# Minibinder mutations against a transglycosylase SLT domain-containing protein

The target is a transglycosylase SLT domain-containing protein from an Actinomycetota bacterium.

Target sequence: MIVHTVVLAIAIAFPGHTDQALCVARAESNLTTTAISDTGDYGLFQINHRAHPQYALNYLLTLQGNLRAAVRISRHGRDWSAWAPRTRRICGV

Starting binder: MSIIEKALEEIKSEELRERIAKVLREHDEDSLKLIDSLILKVSGGNIKKAVQLLFELYITYVEVYVDDEGELEEVKRMIKEEKKAQ

In silico complex, binder last:
């Protein structure tokens, strides 16, 4: 199942912060790797392309590319300040 | 024995087995329990399928954390050779 694959990938990518990362991805995209918002947020973690132009759009719509961007932006799950206030409130981060 | 431990034992290449084990050891107990339960669920307890999932997870980890394109290609080569040995 694609959902189980996504959860496994998040778990492997965020050692020590798996619960937080899973909550953020679920709140942002409902674990949907192809999600695109009307404000230019892309993929699993809803990475804003304008804010992070080093990542190509097609890269942010892949599971691995979005994860790599999320790991870097969140400083390996230690800093979720780049994410929406609602998401941060829901996930207690 | 966990499904992860059983799958690791099936990997013939000692180097590949240790590389995967090292990545898994970076994870805390709760994360490892989640990974183990999901591998068990997806594989249905089939050790061959569990090994394939470990390979996919390891490739994902390398793609996320390693900037060296040569390292990613080396990992893919090691996995390809291991699959031939299975």

None of these binders has been made or assayed, so all structures and binding effects are predictions.

## T60K

Binder Thr60, in helix 4, rests against target Ile12. With lysine there, computed binding goes down sharply, and the starting design stays. The variant has no reliable pose, so contacts cannot explain the result, but a long, charged side chain probably suits this nonpolar spot poorly.

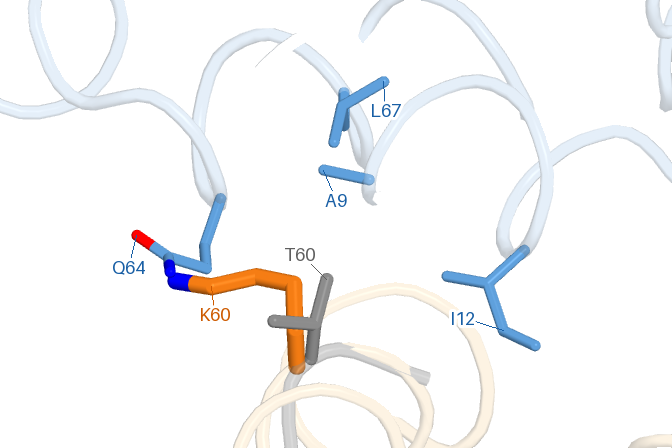
T60K laid onto the earlier design's pose, with the old side chain gray, the new one orange and target Ala9, Ile12, Gln64 and Leu67 blue. In every panel, a dashed line is a polar contact in that particular model; the description keeps to bonds found in a majority of the models.

## Y61W

Binder Tyr61, also in helix 4, lies against target Ile12. The modelled interface improves with tryptophan, making this the best design so far. Trp61 still touches Ile12, and binder Asp28 gains a hydrogen bond to the target's Gly16 backbone. The larger ring may cover the isoleucine more fully.

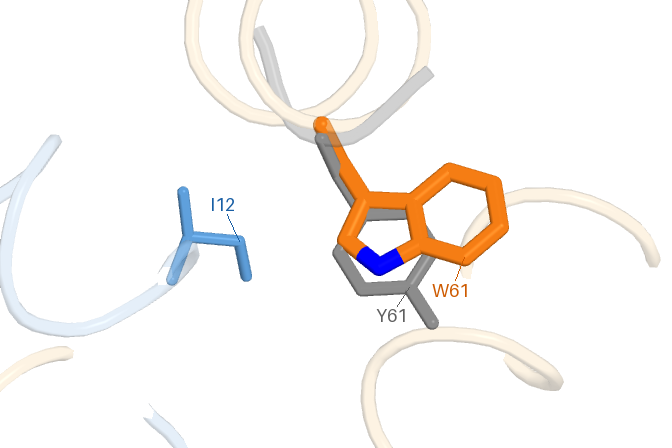
Y61W beside target Ile12.

## D28R/W61M

Binder loop residue Asp28 hydrogen-bonds to the target's Gly16 backbone, while Trp61 covers Ile12. The pair comes out far behind in the prediction and is dropped. Arg28 touches Gly16 without bonding, Met61 only grazes Ile12, and binder Ser31 loses its hydrogen bond to target Thr18. Losing the aromatic ring is a plausible cause, though the two mutations cannot be separated.

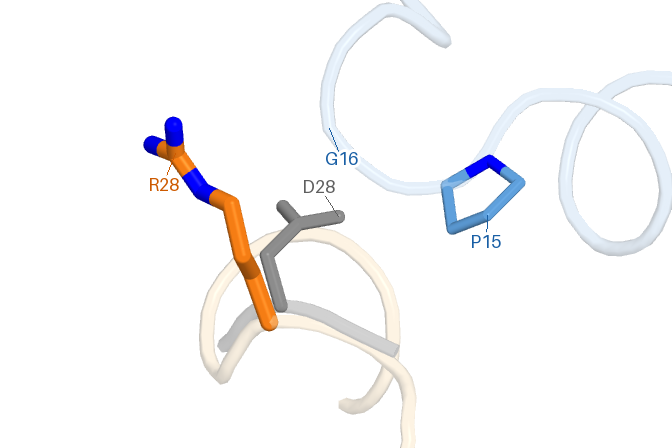
D28R with target Pro15 and Gly16.

## I35M/W61Y

Binder Ile35, in helix 3, contacts target Leu8, Ala11 and Ile12, the last shared with Trp61. Computed binding hardly moves, and the Y61W design stays. Met35 and Tyr61 reach the same residues as their predecessors, while the Asp28 hydrogen bond disappears. Since this undoes Y61W, either methionine compensates or tryptophan's advantage is modest.

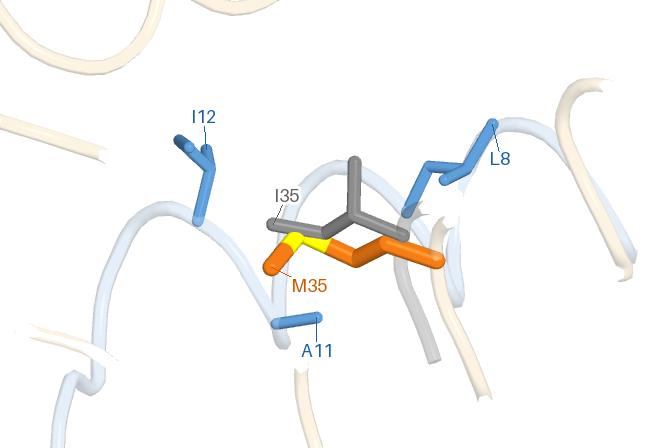
I35M with target Leu8, Ala11 and Ile12.

## Y65N

In helix 4, binder Tyr65 hydrogen-bonds to the target's Ala13 backbone and leans on Ala13, Val71 and His76. The predicted effect of asparagine is negative, so tyrosine remains. Asn65 keeps the backbone bond and adds one to His76, but the packing is gone. Polar contacts apparently cannot replace the ring's surface.

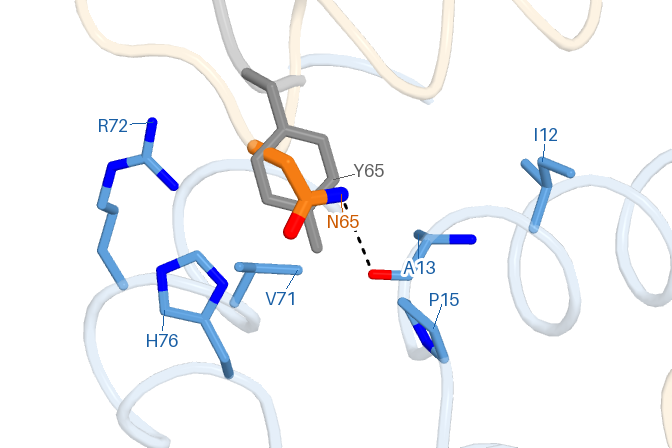
Y65N with target residues including Ala13, Val71 and His76.

## H27F

From a loop, binder His27 hydrogen-bonds to the target's Ile12 backbone and touches Ile12 and Pro15. The modelled interaction gets much weaker with phenylalanine, which is not kept. Phe27 touches the same residues but cannot make the bond, and nearby Asp28 and Ser31 lose their bonds to target Gly16 and Thr18. Histidine's polar ring probably anchors this stretch of the binder.

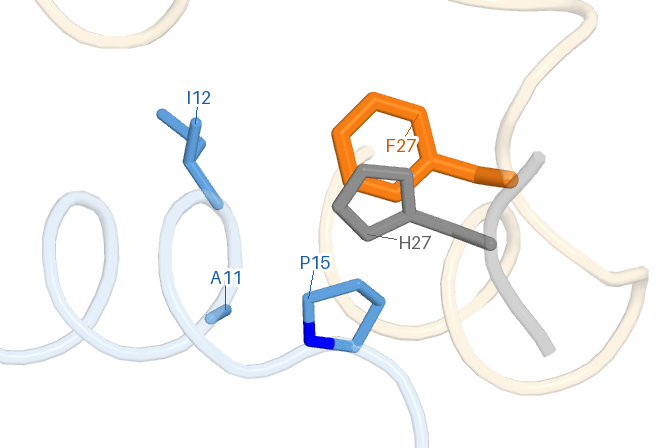
H27F with target Ala11, Ile12 and Pro15.

## V64Y

Binder Val64, in helix 4, nestles against target Ala13, Leu67 and Val71, with a backbone hydrogen bond to Arg68. Tyrosine makes the modelled interface deteriorate badly and is discarded. No dependable pose emerges, so the cause is uncertain, but the ring is probably too large for a recess that fits valine.

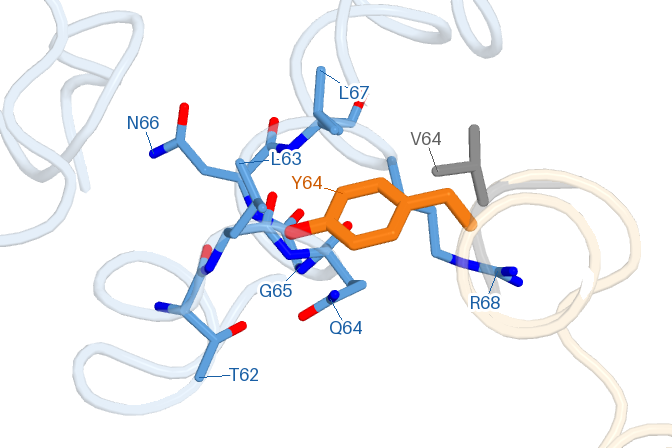
V64Y laid onto the earlier design's pose, with target residues including Gln64, Leu67 and Arg68.

## H27K/L38I

Binder His27 bonds to the target's Ile12 backbone, and Leu38, in helix 3, touches target His4, Val7 and Leu8. Computed binding goes down, and neither mutation is kept. Lys27 preserves the bond and the packing on Ile12 and Pro15, but Ile38 and binder Lys41 both lose touch with His4. That loss could matter, as could trading a rigid ring for a flexible, charged chain.

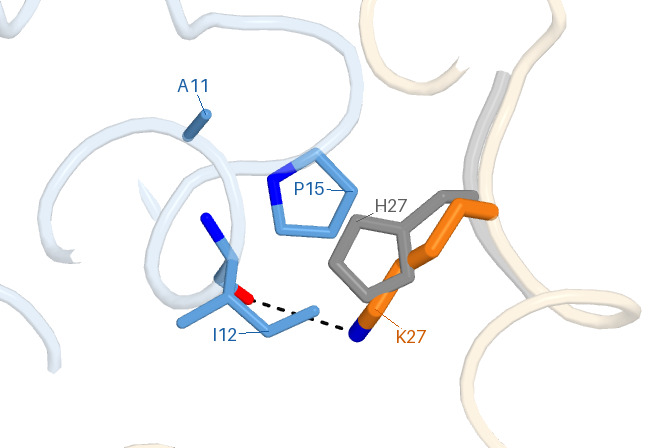
H27K with target Ala11, Ile12 and Pro15.

## V23L

Binder Val23, in helix 2, sits against target Ile12. Leucine comes out behind in the prediction, so valine stays. Despite being larger, Leu23 makes no lasting contact with the target. Its extra bulk may fit poorly among the binder residues crowded around Ile12.

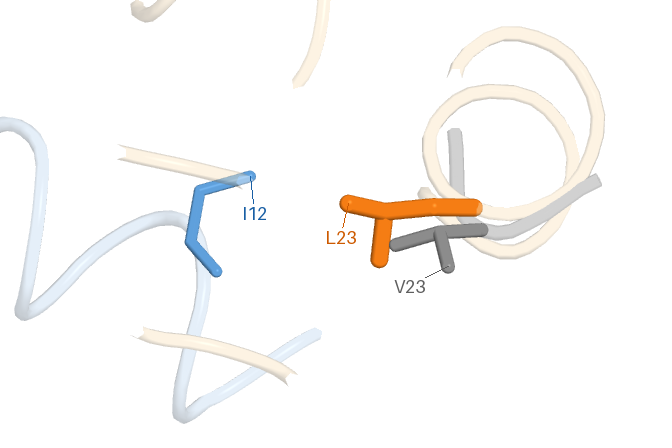
V23L beside target Ile12.

## E63F/V66S

Binder Glu63, in helix 4, touches target Gln64, and both it and loop residue Val66 make backbone hydrogen bonds to target Arg68. The modelled interaction gets stronger, and both mutations join Y61W in the best design so far. The backbone bonds survive, Phe63 spreads over target Tyr59, Gln64, Gly65 and Arg68, and Trp61 now reaches Pro15. The ring's broad coverage is the likeliest reason, although neither mutation is tried alone.

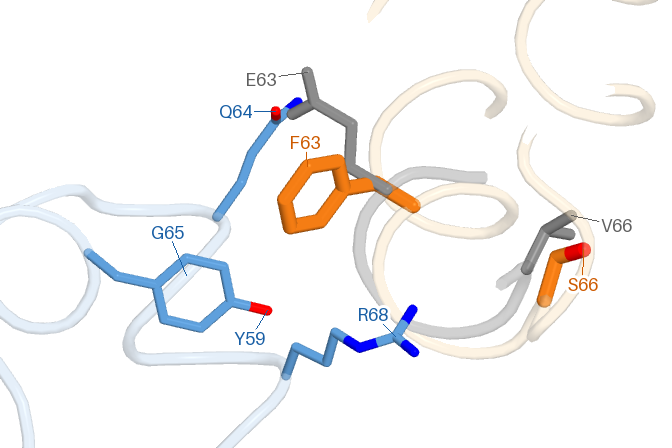
E63F/V66S with target Tyr59, Gln64, Gly65 and Arg68.

## L38I/V42I

In helix 3, binder Leu38 touches target His4, Val7 and Leu8, and Val42 touches Met1 and His4. The predicted effect is neutral, and the pair is not adopted. Both isoleucines keep those contacts, suggesting that this end of the helix tolerates similar aliphatic residues. This also points toward Lys27 as the cost in H27K/L38I, though the backgrounds differ.

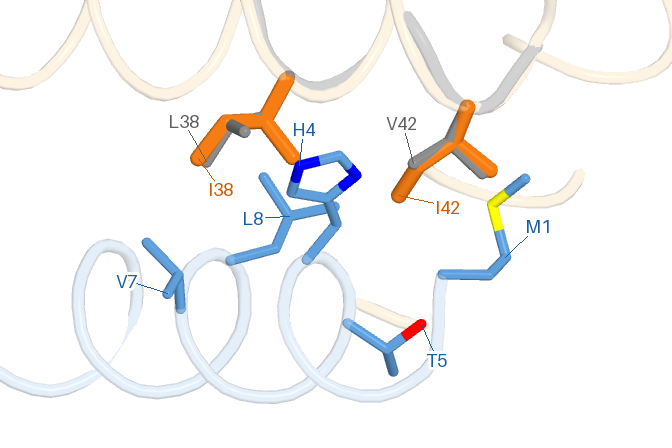
L38I/V42I with target residues including Met1, His4, Val7 and Leu8.

## I35M/K41E

Binder Ile35 now contacts target Leu8 and Ala11, while Lys41, further along helix 3, rests on His4. Computed binding stays about level, so the design is unchanged. Met35 also reaches Ile12, and Glu41 adds a hydrogen bond to His4. That bond may be worth little if it has to compete with water.

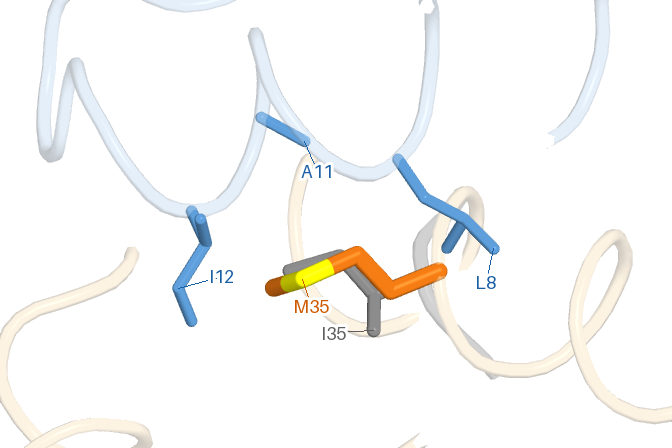
I35M with target Leu8, Ala11 and Ile12.

## D28N/F63W

Binder Asp28 by now only brushes target Gly16, whereas Phe63 covers Tyr59, Gln64, Gly65 and Arg68. The modelled interface deteriorates, and both mutations are dropped. Asn28 is just as peripheral, while Trp63 keeps its backbone bond but no longer packs on Gly65 or Arg68. A poorer fit of the larger ring seems likely, though Asn28 may contribute.

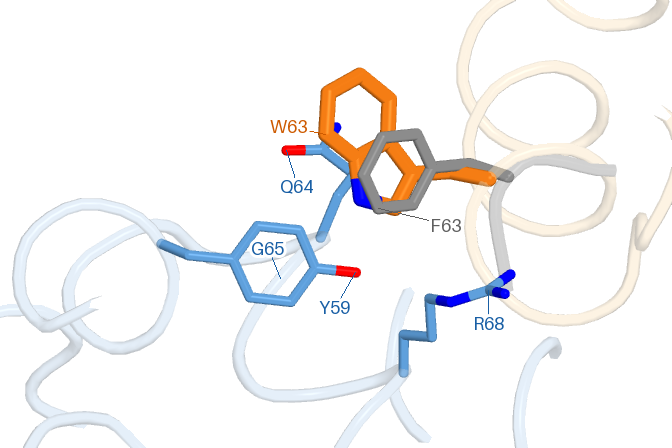
F63W with target Tyr59, Gln64, Gly65 and Arg68.

## I35V/L57F

Binder Ile35 touches target Leu8 and Ala11, and Leu57, in helix 4, bridges Leu8 and Ile12. Together the mutations come out behind in the prediction and are set aside. Val35 loses Ala11, Phe57 loses Leu8, and binder Val23 comes away from Ile12. Either mutation could be loosening the hydrophobic packing.

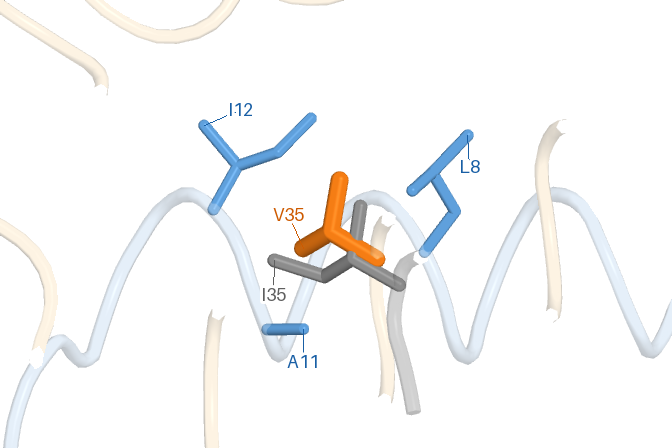
I35V with target Leu8, Ala11 and Ile12.

## V23T/D67P

Binder Val23 touches target Ile12, and loop residue Asp67 forms salt bridges with target Arg68 and Arg72. The modelled interaction is about as strong as before, and the pair is not carried forward. Thr23 scarcely meets Ile12, and Pro67 has no stable target contact. The salt bridges seem dispensable, perhaps because water screens them. The result also suggests that V23L suffers from bulk more than from lost contact.

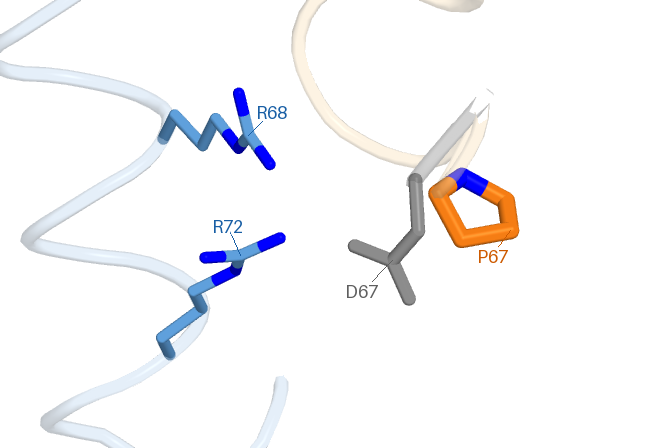
D67P with target Arg68 and Arg72.

## E26V

Binder Glu26, in helix 2, lies against target Pro15. Valine leaves computed binding essentially unchanged, and glutamate stays. Val26 makes the same contact, which probably needs only a little hydrocarbon surface and no charge.

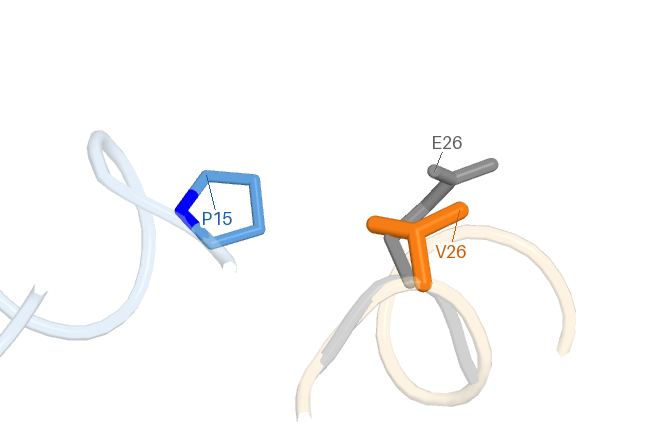
E26V beside target Pro15.

## L57F

Binder Leu57 packs against target Leu8 and Ile12. The predicted effect of phenylalanine alone is negative, so leucine is retained. Phe57 touches both residues and also Ala9, but binder Thr60 loses Ile12. As in I35V/L57F, a neighbor comes away from Ile12, suggesting that the ring crowds this cluster.

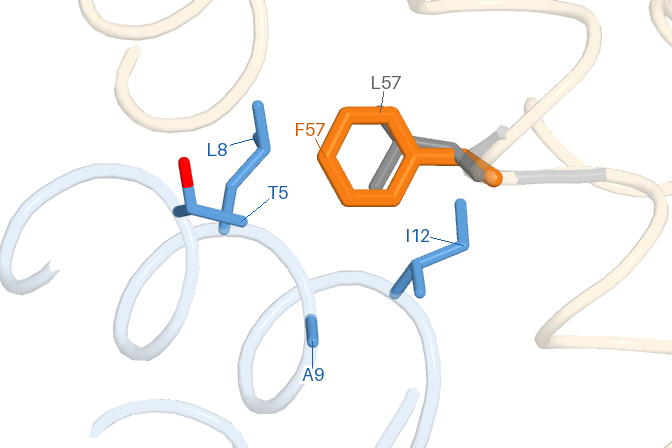
L57F with target Thr5, Leu8, Ala9 and Ile12.

## K41N

Binder Lys41 rests on target His4. With asparagine, the modelled interface neither improves nor deteriorates appreciably, and lysine stays. Asn41 hardly reaches His4, and binder Val42 loses target Met1, so these outlying contacts appear to contribute little.

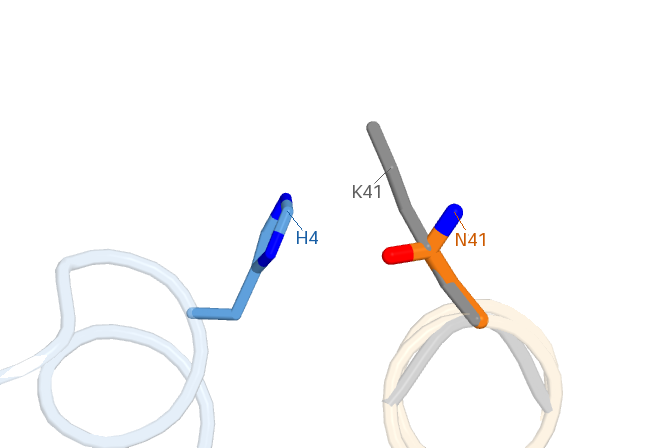
K41N beside target His4.

## Final design and target preferences

The best design overall carries Y61W/E63F/V66S. It comes out far ahead of the start in the prediction, with a confidently modelled interface.

Final binder: MSIIEKALEEIKSEELRERIAKVLREHDEDSLKLIDSLILKVSGGNIKKAVQLLFELYITWVFVYSDDEGELEEVKRMIKEEKKAQ

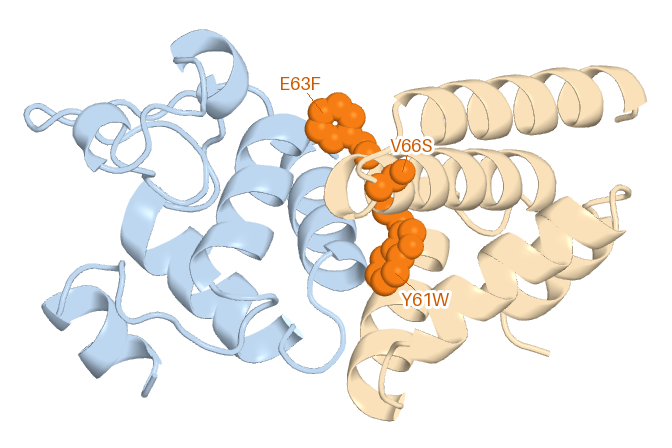
The final complex, with the target pale blue, the binder pale orange and the side chains that differ from the start as orange spheres.

The predictions favor close hydrophobic packing on the target helix bearing Leu8, Ala11 and Ile12. On the binder, that means a small residue at 23, isoleucine or methionine at 35, leucine or isoleucine at 38, leucine at 57, threonine at 60 and an aromatic ring, preferably tryptophan, at 61. Position 27 does best with histidine, which both packs and hydrogen-bonds to the target backbone.

On the neighboring patch, the predictions favor binder Phe63 over target Tyr59, Gln64, Gly65 and Arg68, compact Val64 against Leu67 and Val71, and Tyr65 across Ala13, Val71 and His76. Binder positions 26, 41, 42 and 67 look tolerant, and the salt bridges appear optional.

The changes that the predictions most disfavor are lysine at binder position 60, tyrosine at 64, phenylalanine at 27 and the D28R/W61M pair. They also argue against extra bulk at 23, 57 and probably 63, and against giving up the ring at 65 for an extra hydrogen bond.